# Substitutions in a minibinder against a bacterial thioesterase superfamily protein

The target was a bacterial protein of the thioesterase superfamily. The site lay along its N-terminal strand and extended onto a nearby strand, a helix and loops.

Target sequence: MKNHITFVKVRYSETDQMGFVHHSNYAQYLEIARLEWLEQLGISYKWMEENGVMLPVYNLNTTFKKSALFDDCLKIETSLRNIPTVRIMFDYKVYNQNEELLTVASTELIFMNTKTGRPMRCPKYILEKL

Starting binder, 76 residues: GLTVKEVKQKLTSFMREFLMEYAIDELVVARYKLEVDKNGKIIGIEGRARAKNKKLIKKFKKEFSKVAKKVKKEYN

The predicted pose of the binder on its target:
Amino acid sequence: MKNHITFVKVRYSETDQMGFVHHSNYAQYLEIARLEWLEQLGISYKWMEENGVMLPVYNLNTTFKKSALFDDCLKIETSLRNIPTVRIMFDYKVYNQNEELLTVASTELIFMNTKTGRPMRCPKYILEKL
Amino acid sequence: GLTVKEVKQKLTSFMREFLMEYAIDELVVARYKLEVDKNGKIIGIEGRARAKNKKLIKKFKKEFSKVAKKVKKEYN
């Protein structure tokens, strides 16, 4: 599946007094990465929501190998695990500026029709870009 | 010419240097994309940055364009 690279720099507010990134901030880093993954396909998540499709997280799995620090430049490799159906699954690897592997993660998201509140299949406008 | 791996390394280095120099305690998201043909040859290089600071985005576009042009030429 397509592998995509996103860069994000750690901000002060994301770290504790010792300069370590609190693990809860990884949900935001992963979200940034998968939204950029959609953007590189030409698909805006904001546009998707305006057109009746949202993509809530069903499952988030993270394995922390080494702490991220304030001012680290994170390189996030995002890959699509399979062709989406009702669910879309991403795998992530997060590296610091020294190419050290900090975190391995996965997310499972469900396509939801915002008007009905029910699960739906991956839109064709996404599938045709894969 | 450069290999695909060397192209990726040069683009990654640019992204890191740019963010380290210009992204000071603010949210800046950057990415690059390589367009390849069926034989694995690079046919396009795209880069994008997202930030609230519009001057930073303009600077990114200008500097990335120079690096991408240079790297593509060295690849060919």

All structures were computed rather than measured, so every effect on binding should be read as a prediction.

Initially, the binder's first helix rested on target Phe7 and Cys73, and its first strand formed a backbone hydrogen bond with Phe7. Binder arginines made salt bridges to target Glu36, Glu39 and Glu99. Each step was made from, and compared with, the parent sequence, meaning the best design up to that point.

## The first helix and adjoining strand

Step 1 combined Asp25→Pro, Arg31→Lys and Tyr32→Arg, after which predicted affinity was far lower. In the parent sequence, Asp25 had hydrogen-bonded to the backbone of target Tyr12, Arg31 had paired with target Glu36, and Tyr32 had covered target Ile5 and Phe7. The variant could not be placed reliably and was discarded. A charge against that nonpolar patch or a proline in the helix may have been responsible.

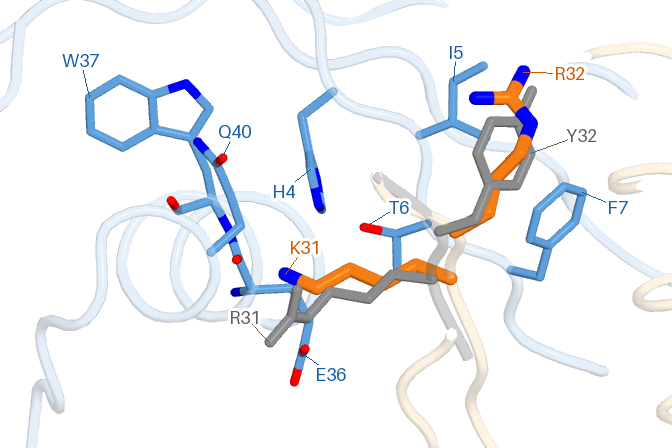
Arg31→Lys and Tyr32→Arg are laid onto the parent pose near target Ile5, Phe7 and Glu36, with old side chains gray, new ones orange and target residues blue. Throughout, dashed lines are the polar contacts of just the one model drawn; the text counts only contacts that most of the models share.

Step 2 introduced Arg16→Tyr, Ala23→Leu, Asp25→Glu and Leu27→Lys, a predicted regression from the parent sequence. Binder Tyr16 kept a hydrogen bond to target Glu99 but lacked arginine's salt bridge. Binder Leu23 moved from target Lys9 to Phe70, Glu25 lost the bond to target Tyr12, and Lys27 added contact with target Ile32. The polar losses perhaps outweighed the new packing, and the set was dropped.

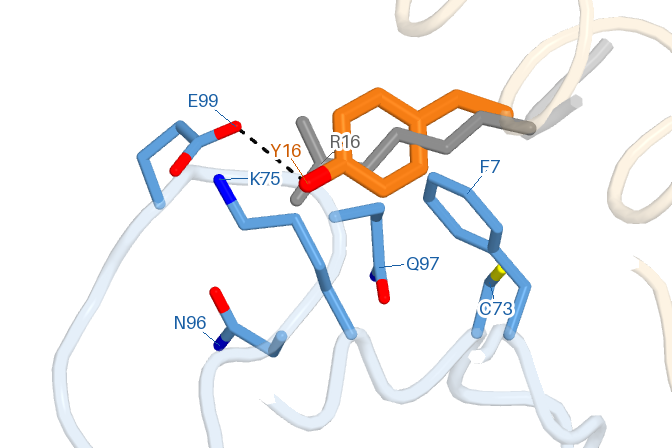
Arg16→Tyr is shown with target Phe7, Cys73, Lys75 and Glu99.

With Ile24→Asn in place in step 3, predicted binding rose, and the substitution was kept. Neither residue at this helix position touched the target consistently, and binder Leu19 lost a backbone hydrogen bond to target Lys9. The contacts did not explain the gain.

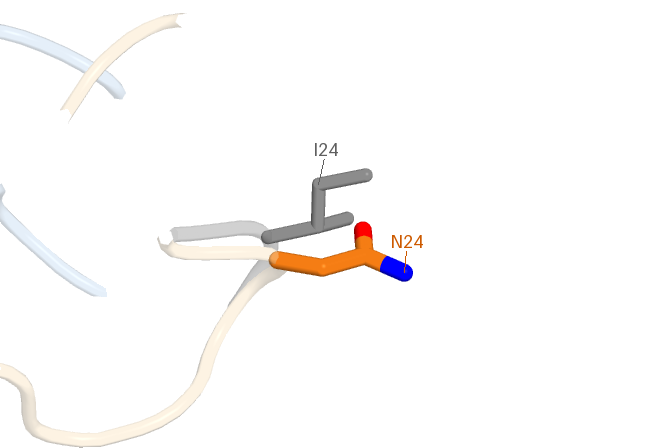
Ile24→Asn is shown with no target residue near enough to draw.

In step 4, the variant with Arg16→Gln, Leu19→Met, Val29→Met and Arg50→Glu was predicted to bind far more weakly than the parent sequence. Both methionines broadened their contacts, but Gln16 gave up the salt bridge to target Glu99, and Glu50 lost those to target Glu36 and Glu39. Reversing a charge beside this acidic pair was a plausible cause, though it was not tested alone. The parent sequence stood.

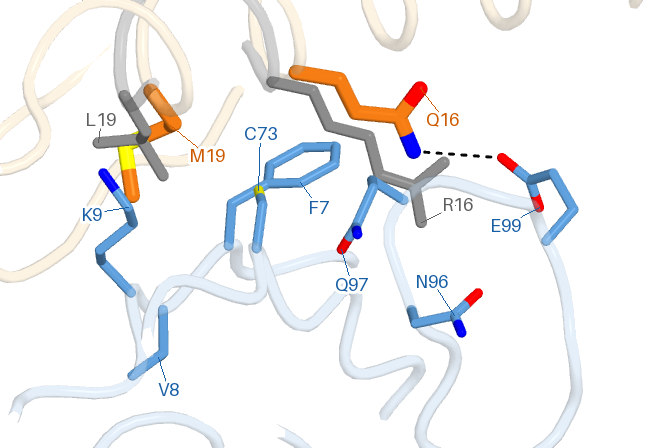
Arg16→Gln and Leu19→Met are shown with target Phe7, Lys9, Cys73 and Glu99.

After Thr12→Asp in step 5, computed affinity was higher. Like threonine, the aspartate touched target Phe7, but it also formed a salt bridge with target Lys75. That attraction apparently outweighed repulsion from nearby target Glu99, and Asp12 was carried forward.

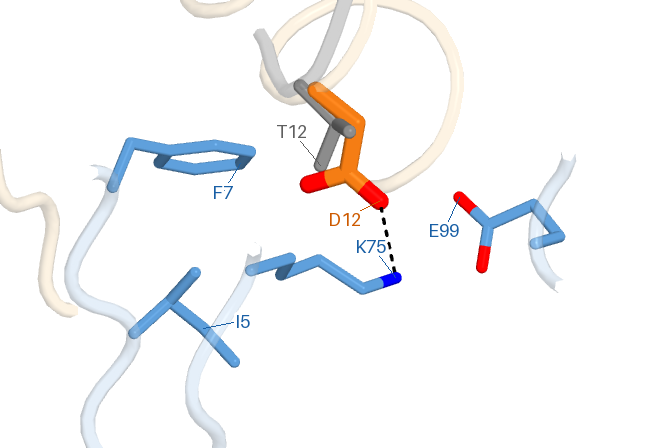
Thr12→Asp is shown with target Phe7, Lys75 and Glu99.

## Along the target's N-terminal strand

Step 6 brought together Leu19→Met, Ala30→Pro, Lys33→Ile and Val67→His, a predicted improvement on the parent sequence. Met19 kept leucine's contacts and also reached target Lys9. Pro30 preserved the backbone bond to target Phe7 while adding packing against it. Ile33 traded a hydrogen bond to target Gln40 for contact with target Lys2, His4 and Gln40, and neighboring binder Leu34 gained backbone pairing with target Asn3. Position 67 stayed out of contact. Isoleucine's preference for strands may have helped extend the pairing, but no substitution could be credited individually. All four were retained.

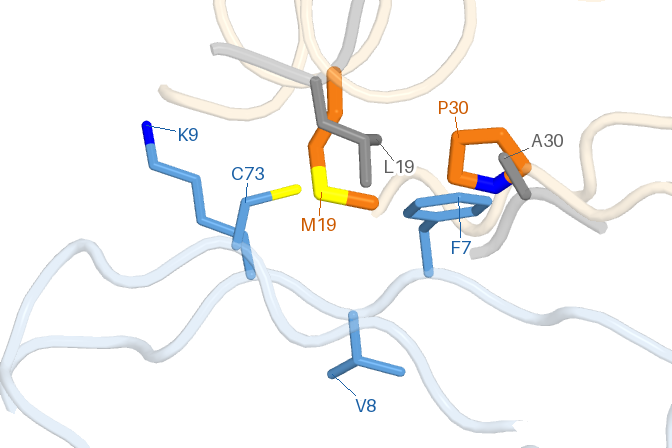
Leu19→Met and Ala30→Pro are shown with target Phe7, Val8, Lys9 and Cys73.

With Val36→Ile in step 7, modeled binding stayed about level. Both residues bonded to target Met1 backbone to backbone, an interaction unlikely to depend on an extra side-chain carbon. Valine remained.

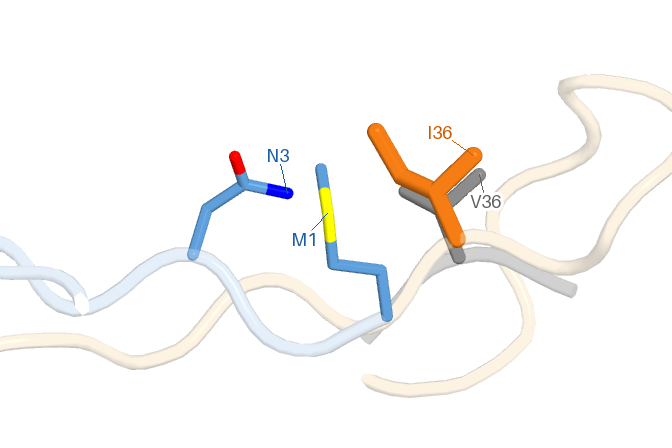
Val36→Ile is shown with target Met1 and Asn3.

## The helix face over target Phe7 and Lys75

Predicted binding strength for the Asp12→Ser variant of step 8 was far below that of the parent sequence. Serine still touched target Phe7 but lost both the packing and the salt bridge with target Lys75. A short, neutral side chain seemed unable to engage that lysine, and Asp12 stayed.

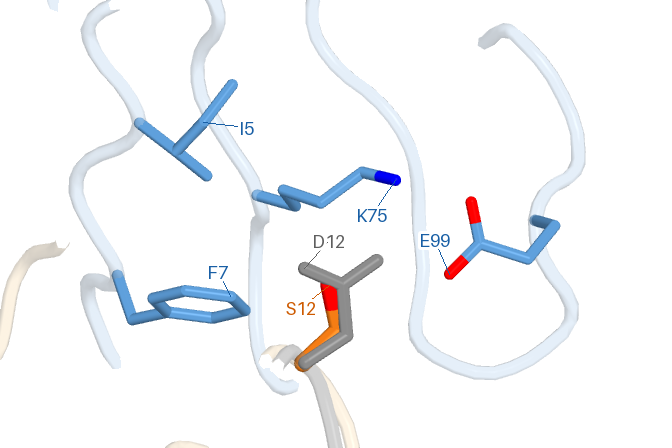
Asp12→Ser is shown with target Phe7, Lys75 and Glu99.

After Arg16→Phe, Arg31→Ala and Asn76→Gln in step 9, expected affinity was higher. Phe16 gave up the salt bridge to target Glu99 and the hydrogen bond to target Asn96. It lay against target Phe7, Cys73, Lys75, Asn96 and Gln97, however, without putting a positive charge beside the lysine. Ala31 lost the salt bridge to target Glu36, which binder Arg48 took over, while position 76 made no lasting contact. Relief of repulsion and this exchange of arginines may both have contributed. All three substitutions entered the parent sequence.

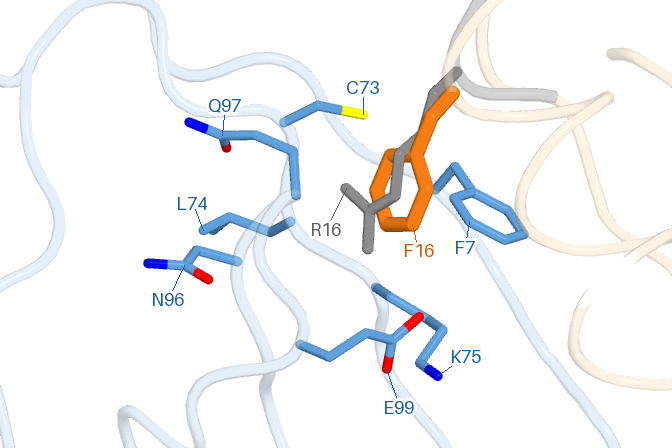
Arg16→Phe is shown with target Phe7, Cys73, Lys75, Asn96 and Gln97.

Step 10, the reversion Asp12→Thr, lowered predicted binding and was not kept. Threonine regained contact with target Phe7 but left target Lys75, and binder Ala31 and Arg48 no longer packed against target Glu36. As with serine, the result pointed to the value of a negative charge here.

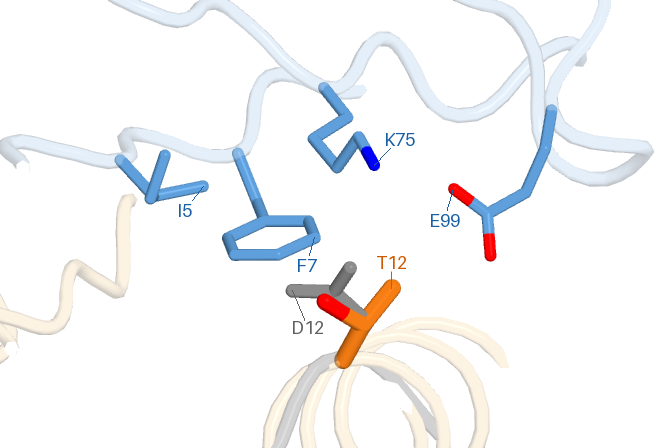
Asp12→Thr is shown with target Phe7, Lys75 and Glu99.

## Across the helix, loop and strand

With Phe16→Ile, Glu26→Lys, Val29→Met and Glu35→Gly in step 11, predicted binding fell sharply. Ile16 no longer reached target Lys75 or Asn96, Lys26 lost the loop's backbone bond to target Arg11, and Gly35 only grazed target Lys2, where glutamate had packed. Met29 kept valine's contact with target Ile32. Binder Asn24 also lost a hydrogen bond to target Lys9, and Arg48 its salt bridge to target Glu36. Flexible glycine may have loosened the strand, but the losses were too scattered to assign. The variant was set aside.

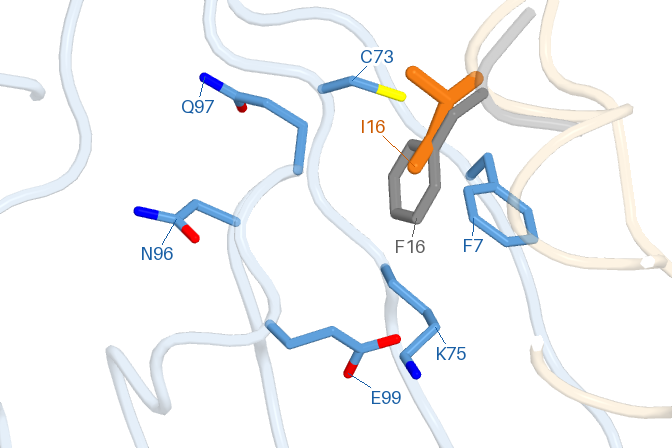
Phe16→Ile is shown with target Phe7, Cys73, Lys75 and Gln97.

In step 12, the variant carrying Asp12→Ile, Phe16→Tyr and Leu34→Pro had far lower predicted binding strength than the parent sequence. It yielded no dependable binding arrangement and was dropped. Isoleucine could not have maintained the salt bridge to target Lys75, and tyrosine added a hydroxyl to a ring with close neighbors. Proline, lacking an amide hydrogen, may have disrupted the backbone pairing of Leu34 with target Asn3.

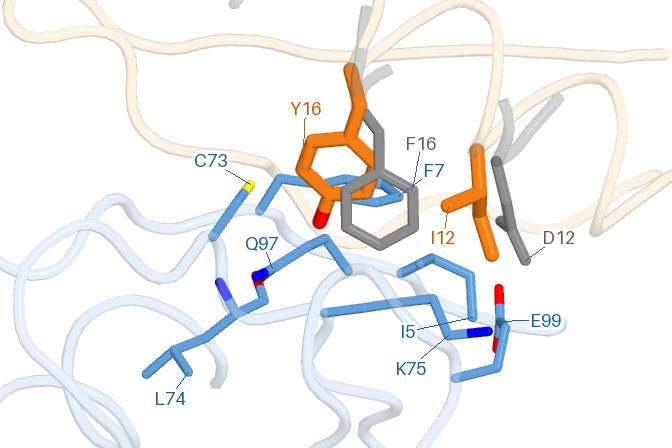
Phe16→Tyr and Asp12→Ile are laid onto the parent pose near target Phe7, Cys73 and Lys75.

After Asp12→Thr, Met15→Trp and Val29→Ile in step 13, computed affinity was much lower. The binder's placement was too uncertain to assign new contacts. Thr12 had already been unfavorable alone. Tryptophan may also have crowded target Phe7, where Met15 had rested, and Ile29 added bulk where valine had met target Ile32. None was kept.

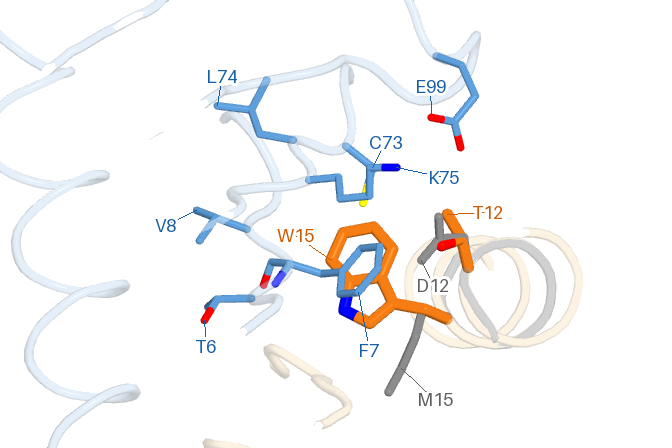
Asp12→Thr and Met15→Trp are laid onto the parent pose near target Phe7, Cys73 and Lys75.

Step 14 combined Ala23→Glu, Glu26→Asp and Pro30→Asp, a large predicted regression. In the parent sequence, the backbones of Ala23 and Glu26 had bonded to target Arg11, Ala23 had touched target Lys9, and Pro30 had sat against target Phe7. No credible complex emerged, possibly because a carboxylate at position 30 would be costly to bury beside the aromatic ring. The parent sequence was unchanged.

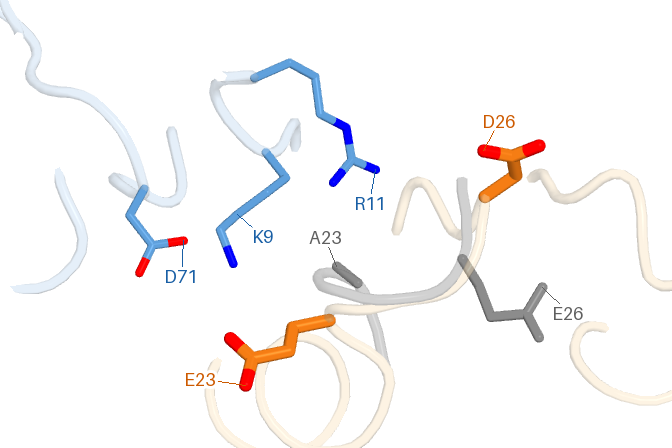
Ala23→Glu and Glu26→Asp are laid onto the parent pose near target Lys9, Arg11 and Asp71.

With Phe16→Ile alone in step 15, predicted binding stayed roughly level, and phenylalanine was retained. Isoleucine kept contact with target Phe7, Cys73 and Gln97 but not Lys75 or Asn96. New packing of binder Asp12 on target Phe7, and of binder Met20 on target Cys73, may have compensated. An aromatic ring thus seemed dispensable, and the decline in step 11 probably depended on the other substitutions.

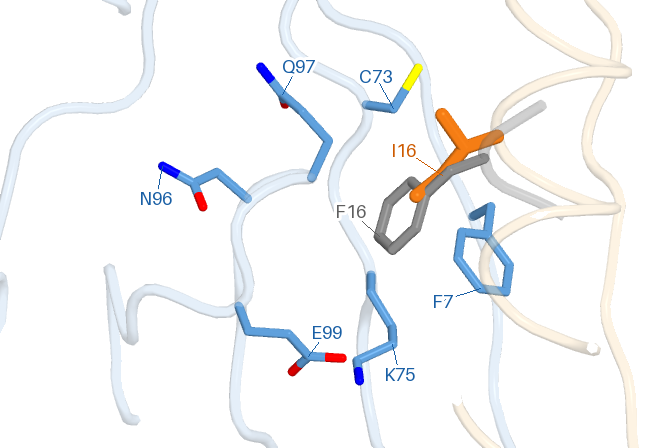
Phe16→Ile is shown with target Phe7, Cys73, Lys75, Asn96 and Gln97.

Modeled binding strength for the Glu35→Ile variant of step 16 was lower than for the parent sequence. Glutamate had lain against target Lys2, whereas isoleucine only brushed target Met1 and Lys2. Binder Arg48 also lost its packing on target Glu36. A flexible, acidic side chain may have suited the lysine better, although no salt bridge was seen. Glu35 stayed.

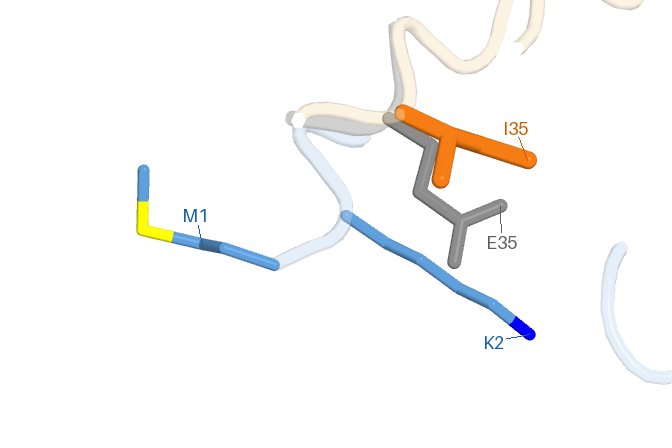
Glu35→Ile is shown with target Met1 and Lys2.

## The complete interface

The best design came from step 9 and was predicted to bind far better than the start, with a confidently modeled interface. It carried Thr12→Asp, Arg16→Phe, Leu19→Met, Ile24→Asn, Ala30→Pro, Arg31→Ala, Lys33→Ile, Val67→His and Asn76→Gln.

Final binder: GLTVKEVKQKLDSFMFEFMMEYANDELVVPAYILEVDKNGKIIGIEGRARAKNKKLIKKFKKEFSKHAKKVKKEYQ

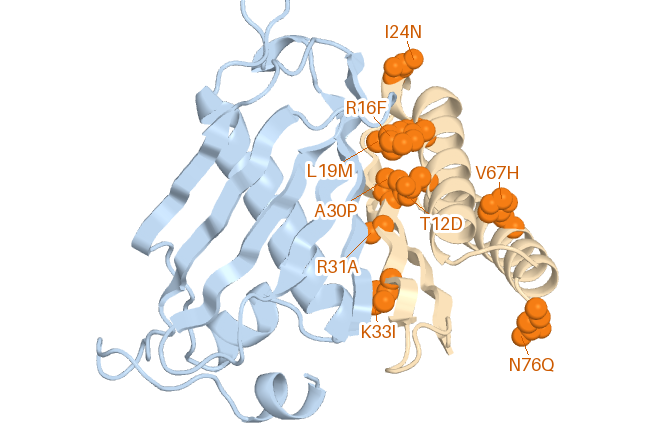
The final complex is shown with the target pale blue, the binder pale orange and side chains that differ from the start as orange spheres.

On the binder's helix, the predictions favored aspartate at position 12, opposite target Lys75, and nonpolar side chains at 15, 16 and 19 over the patch around target Phe7 and Cys73. Phenylalanine and isoleucine served about equally at 16. Asparagine was preferred to isoleucine at 24, for unclear reasons.

Along the binder's first strand, they favored backbone pairing from positions 30, 32, 34 and 36 to target Phe7, Ile5, Asn3 and Met1, with glutamate rather than isoleucine at 35. The best design also had packing from Pro30, Tyr32 and Ile33, and arginines at 48 and 50 facing the target's acidic helix, although none of these was tested alone.

The predictions most clearly disfavored a neutral residue at binder position 12. On the weaker evidence of combined substitutions, they also argued against charges at 30 or 32, an acid at 50, tryptophan at 15, glycine at 35, and proline at 25 or 34.